Q: The target is a bacterial DUF3768 domain-containing protein: MLTTHNPAKIAALNDAARKSFSGCRVYMTPGVQALYQTQAIAARVQAYDDFNQRNDPYGEHDFGSFEFCGETIFWKIEYYDLDFQMHSLDPSDPDITARVLTIMLGHEY
The starting design is a 71-residue minibinder: GLPFEYYVFLYTAKIENGEWQFVKEYNEAAYEKVVEKSGDEEKLKELVEKYKDEYAEGMVEFYKEVRKLLQ

Modelled complex:
Amino acid sequence: MLTTHNPAKIAALNDAARKSFSGCRVYMTPGVQALYQTQAIAARVQAYDDFNQRNDPYGEHDFGSFEFCGETIFWKIEYYDLDFQMHSLDPSDPDITARVLTIMLGHEY
Amino acid sequence: GLPFEYYVFLYTAKIENGEWQFVKEYNEAAYEKVVEKSGDEEKLKELVEKYKDEYAEGMVEFYKEVRKLLQ
């Protein structure tokens, strides 16, 4: 794949961060915490693999959702510079990019 | 629902004893955004102090109050 942003590389970086919770800052909203299932929800986020053309059209693996105990859970990876002052200039370059993974309820998004 | 940029408290994942735990963290940038949007820092300070030691459902109540400020 020849793109200016290299989405395959971005997806690989996002997958690695999401699956390990390493190399990213992970947040969980109070609404998700109030389900009292944080470990199970975190595990489902780490195991998420339901990417397709409709829900991941740019192939970056930076967003997903699933149902859990009657609630919709959303997760999203965002890209910042290393000082968290602005968005990263190149999400495919981990030397200049800090990743933030946020886990939230569908109605919080 | 409340936009994420107004989430003054977040639960951050940290590794403890080889296991991920979610701990509450203060988000200063979100605090500043609520003040900017509402114009009522005195009320927000009161809410933060009232709920700072709450967890889970108490934090859901905190965000109901924040939504009122942003209306």
């Amino acid at each position: 794949m020849l793109t200016t942003h290299n989405p395959a590389k971005i997806a690989a970086l996002n997958d690695a961060a999401r699956k390990s919770f390493s190399g990213c800052r992970v947040y969980m909203t109070p609404g998700v915490q109030a389900l009292y299932q944080t470990q199970a929800i975190a595990a489902r986020v780490q195991a998420y693999d339901d990417f397709n053309q409709r829900n991941d059209p740019y192939g970056e693996h930076d967003f997903g959702s699933f149902e859990f105990c009657g609630e919709t859970i959303f997760w999203k990876i965002e890209y910042y510079d290393l000082d968290f002052q602005m968005h990263s200039l190149d999400p495919s370059d981990p030397d200049i990019t800090a990743r933030v993974l946020t886990i939230m309820l569908g109605h919080e998004y | 629902g409340l936009p994420f940029e107004y989430y003054v408290f977040l639960y951050t994942a940290k590794i403890e004893n080889g296991e991920w735990q979610f701990v509450k963290e203060y988000n200063e940038a979100a605090y500043e955004k609520v003040v900017e949007k509402s114009g009522d820092e005195e009320k927000l300070k009161e809410l933060v102090e009232k709920y700072k030691d709450e967890y889970a459902e108490g934090m859901v109540e905190f965000y109901k109050e924040v939504r009122k400020l942003l209306q």
How does it sit on the target?

A: All structures and binding effects here are computed, not measured. The binder's first strand runs along a target strand, with backbone hydrogen bonds from binder Y11 to target M28 and from binder A13 to target V26. On its second strand, W20 meets target F21, and F22 lies against target V26, M28 and A42. Its third helix covers target P30, Q33, A34 and Y36. This design is our initial template.

Q: Binder E19, on the second strand, has no lasting contact with the target. What does E19N do?

A: Predicted binding is about the same, so the template stays. Asparagine finds no steady partner either, suggesting that the negative charge matters little here.

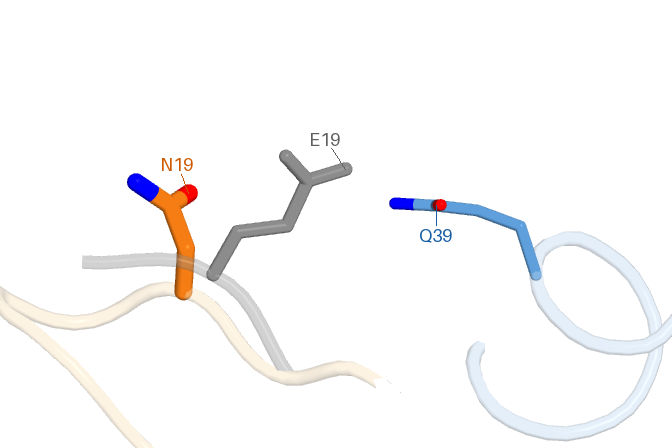
E19N near target Q39, with the old side chain gray, the new one orange and the target's residues blue. Dashes in these pictures mark polar contacts in a single prediction; only those that persist from model to model count as bonds in the text.

Q: Binder T12, on the first strand, rests against target Y27. What about T12Y?

A: Predicted binding hardly moves, and threonine stays. The tyrosine lies against target R25 instead. Binder I15 and W20 gain contacts while Y11 loses packing against target M28 and P30, so gains and losses may cancel.

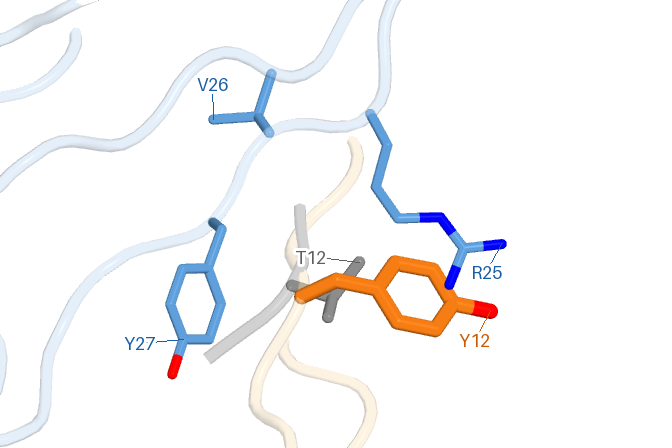
T12Y beside target R25, V26 and Y27.

Q: Binder Y7 touches target T29 from a loop, and A13 both packs against and hydrogen-bonds to target V26. What if Y7F and A13G come together?

A: Predicted binding is weaker, and the pair is dropped. The mutant cannot be placed reliably on the target. Glycine may loosen the pairing strand, but the lost tyrosine hydroxyl could also matter.

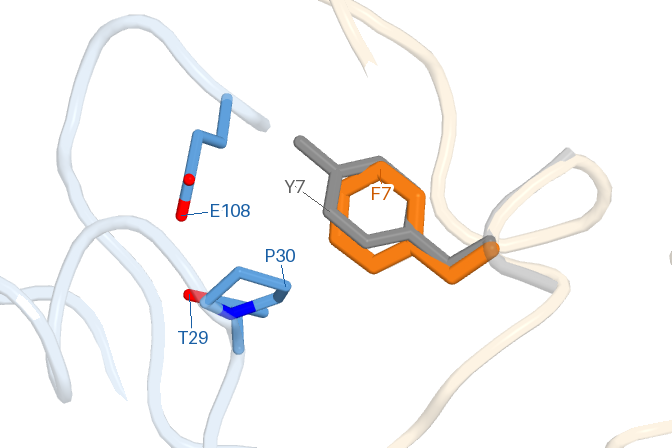
Y7F overlaid on the template's pose, with target T29, P30 and E108.

Q: Besides its backbone bond, binder Y11 touches target M28, T29, P30 and Q33. How does Y11L fare?

A: It is about level in predicted binding, and the template is unchanged. Leucine keeps only the packing against target M28 and Q33, while binder W20 gains contacts with target Q39, A42 and Q46. A smaller hydrophobic side chain seems adequate, perhaps helped by that adjustment.

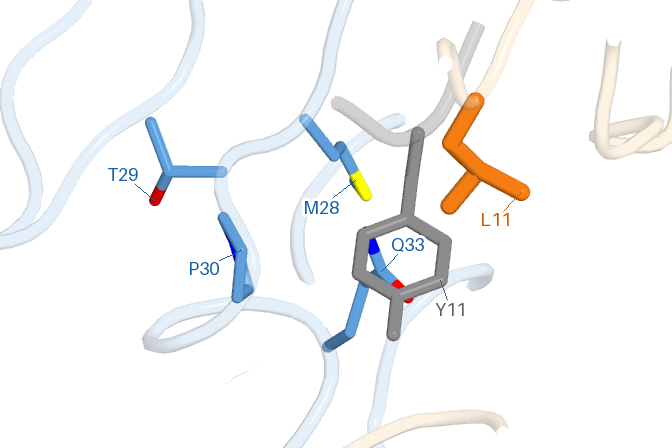
Y11L among target M28, T29, P30 and Q33.

Q: Binder F9 is on the first strand but has no steady target partner. What happens with F9K?

A: The mutant is predicted to bind more weakly and is set aside. It has no dependable pose, and interface contacts don't explain the loss. The phenylalanine may support the binder's own fold in a way charged lysine cannot.

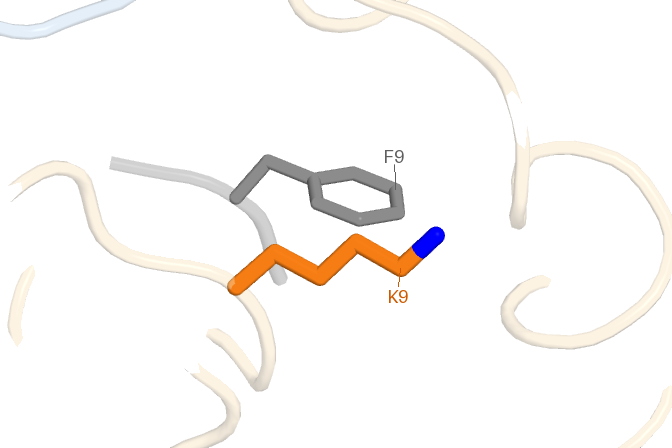
F9K, with no target residue close enough to show.

Q: Binder Q21, on the second strand, just grazes target Q39. And Q21N?

A: There is no real change in predicted binding, so glutamine remains. The shorter amide hydrogen-bonds to target Q39, but may simply be trading away a similar bond to water.

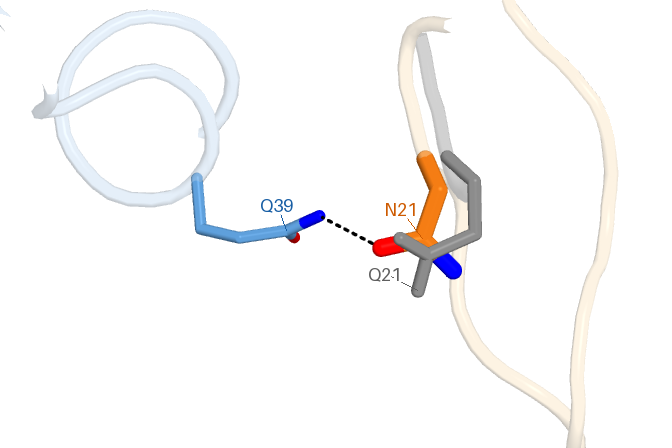
Q21N next to target Q39.

Q: Back at binder T12, against target Y27, what does T12L give?

A: Predicted binding is stronger, and this mutant becomes the template. Leucine reaches both target R25 and Y27, whereas threonine and tyrosine each met one or the other. Binder E25 also gains a salt bridge to target R25 and a hydrogen bond to target Y27. Leucine probably fits the nonpolar parts of both side chains, holding their polar ends within reach.

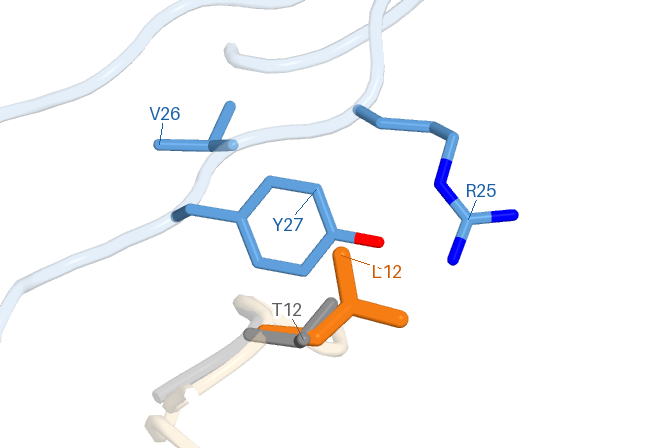
T12L with target R25, V26 and Y27.

Q: Binder L12 now spans those residues, and V60, on the third helix, touches target P30. What about L12T with V60I?

A: That weakens predicted binding, so the template holds. Isoleucine still meets target P30, but threonine reaches only target Y27, and binder E25 loses its salt bridge and hydrogen bond. Undoing the leucine is the likely cause, though V60I may contribute.

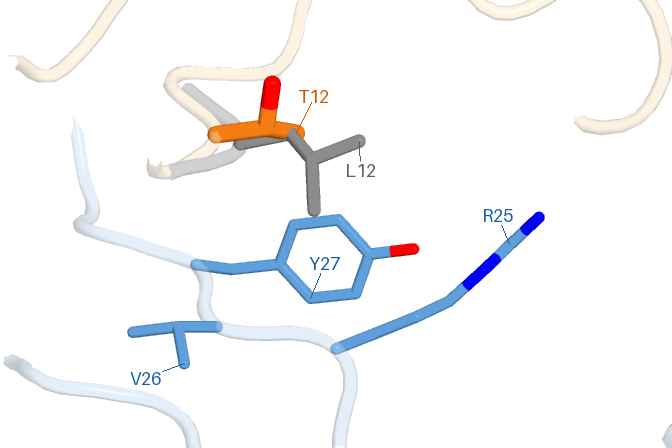
L12T facing target R25, V26 and Y27.

Q: Binder F4 contacts target T102 from a loop, and L10 contacts target Y27 from the first strand. How do F4H and L10Y do together?

A: Predicted binding is far weaker, and neither is kept. No convincing pose emerges. Both mutations put polar groups into nonpolar packing, and tyrosine adds bulk, so either could be responsible.

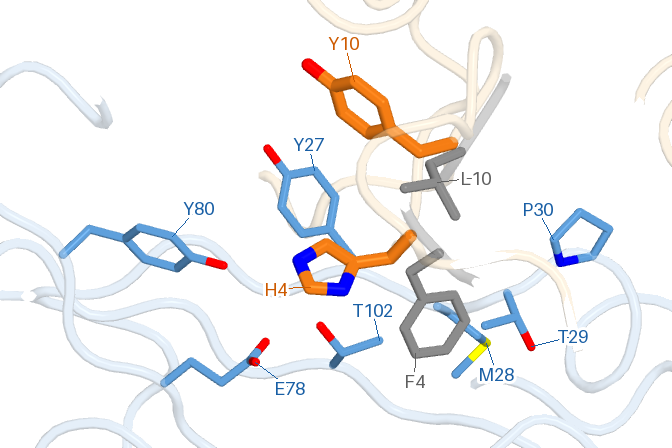
F4H and L10Y with target residues including Y27, T29, E78 and T102.

Q: Neither binder E19 nor the binder's loop residue N27 has a stable target contact. What comes of E19K plus N27K?

A: The pair strengthens predicted binding and joins L12 in the template. Binder K19 brushes target Q39, and binder K27 hydrogen-bonds to target Y27, despite lying near the like charge of target R25. Binder L10 and F22 gain packing, while F4, Y7 and Y63 lose some. The new bond or the shift in overall charge may help, but neither lysine can be credited alone.

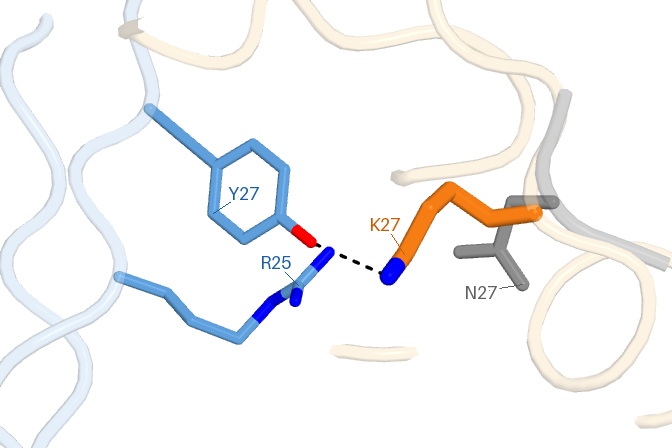
N27K near target R25 and Y27.

Q: Binder L10 now touches target Y27 and T29, while F22 sits against target V26, M28 and A42. What about L10F with F22M?

A: Binding is predicted to be much weaker, so both are discarded. The mutant's placement is uncertain. A ring might crowd position 10, or flexible methionine might fill the hydrophobic patch less well than F22.

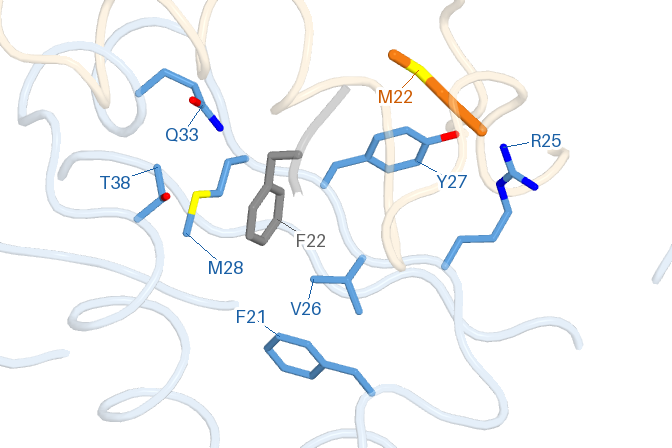
F22M superimposed on the template's pose, with target residues including F21, V26, M28 and T38.

Q: Binder L2, in the opening loop, leans on target T29. What does L2M do?

A: It makes predicted binding far weaker, and leucine stays. There is no trustworthy pose to inspect. Leucine's branched shape may help seat the loop, though its contact hardly explains so large an effect.

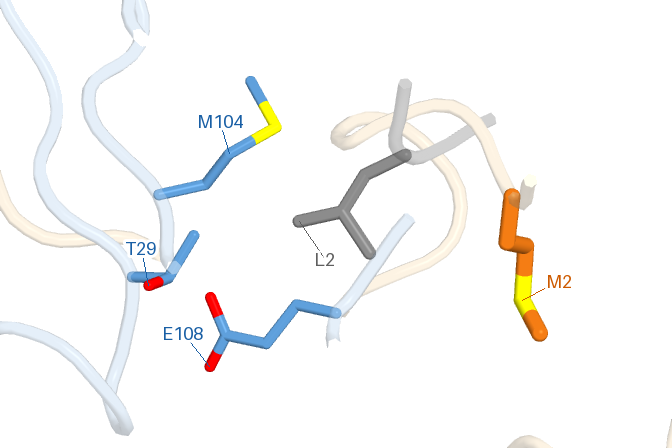
L2M laid over the template's pose, with target T29, M104 and E108.

Q: Binder Y55, in a loop, hydrogen-bonds to target Q33 and lies against target Y36. How does Y55D fare?

A: Predicted binding comes out stronger, and D55 enters the template. Aspartate only skims target Y36, and binder E57 loses its hydrogen bond to that residue. However, binder F4 regains target T102, and binder Y7 and Y63 regain target P30. Removing the bulky ring may let the binder settle better elsewhere.

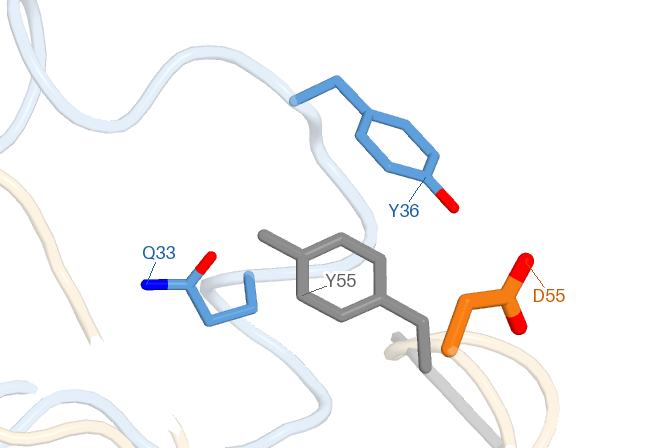
Y55D beside target Q33 and Y36.

Q: Binder A13 pairs with target V26, and Y63, on the third helix, covers target P30. What happens with A13W and Y63F?

A: This mutant has far weaker predicted binding and is not carried forward. Its position on the target is unresolved. Tryptophan plausibly overfills the space beside the paired strands, although the effect of Y63F cannot be separated out.

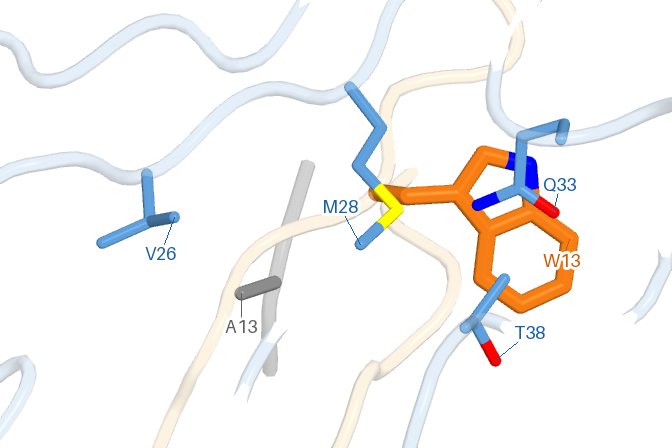
A13W overlaid on the template's pose, with target V26, M28, Q33 and T38.

Q: Binder Y11 still bonds to the backbone of target M28 and touches target M28, P30 and Q33. What about Y11G?

A: Predicted binding weakens sharply, so tyrosine is retained. No reliable arrangement is found. Since leucine is tolerated in an earlier template, this position probably needs hydrophobic bulk and a steady strand, and glycine supplies neither.

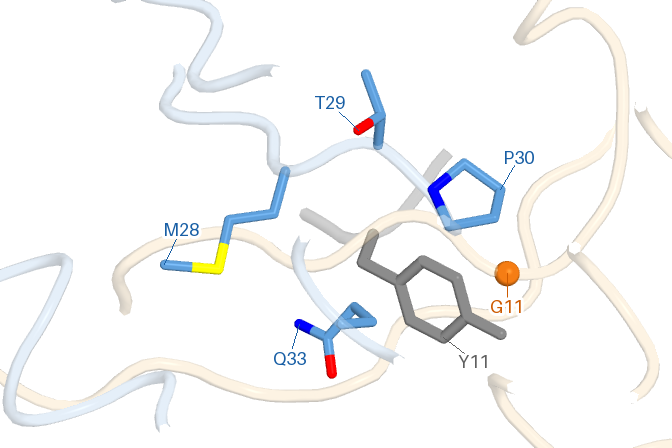
Y11G placed on the template's pose, with target M28, T29, P30 and Q33.

Q: Binder V66, on the third helix, makes no persistent target contact. And V66L?

A: Predicted binding is essentially unchanged, and valine stays. Leucine doesn't engage the target either, which probably explains the indifference.

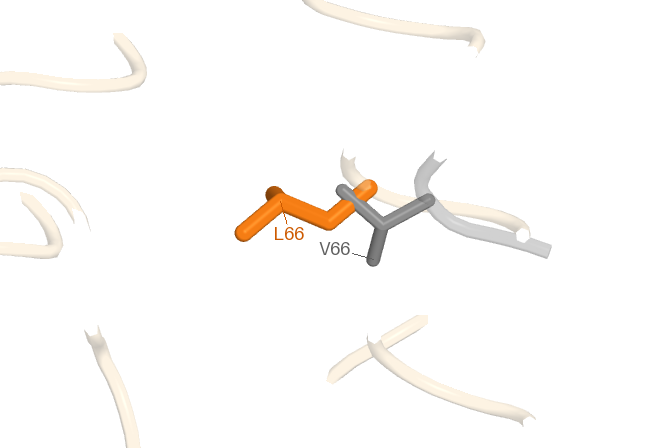
V66L, with no target residue near enough to draw.

Q: Which design comes out best overall?

A: The one carrying T12L, E19K, N27K and Y55D: GLPFEYYVFLYLAKIENGKWQFVKEYKEAAYEKVVEKSGDEEKLKELVEKYKDEDAEGMVEFYKEVRKLLQ
Its predicted binding is far stronger than the starting design's, and its interface is modelled with confidence.

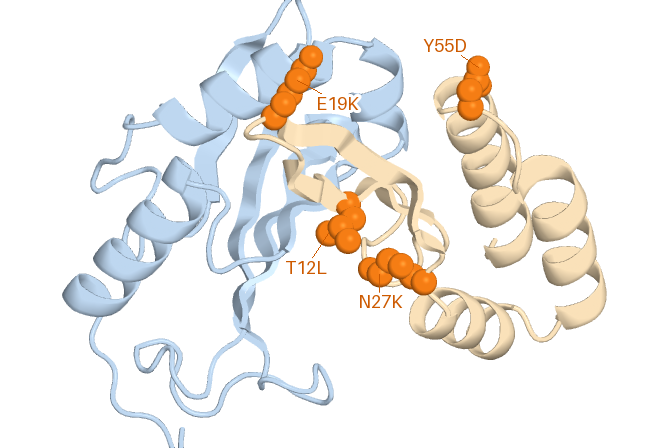
The final complex, with the target pale blue, the binder pale orange and side chains that differ from the start as orange spheres.

Q: So what does this target want from a binder?

A: The predictions favor a strand paired with target V26 and M28 through binder positions 13 and 11. Position 11 takes a sizeable hydrophobic side chain, tyrosine or leucine. Leucine at 12 spans target R25 and Y27, with binder E25 adding polar bonds to both. Around that strand, binder W20 and F22 cover the nonpolar patch at target F21, V26 and M28, while binder Y7, M59, V60 and Y63 enclose target P30. Aspartate is favored over tyrosine at binder position 55, and lysines at 19 and 27 are favored as a pair.

The predictions argue against glycine at binder position 11, lysine at 9 and methionine at 2. They also suggest keeping binder F4, L10, A13 and F22, though that evidence comes only from paired mutations.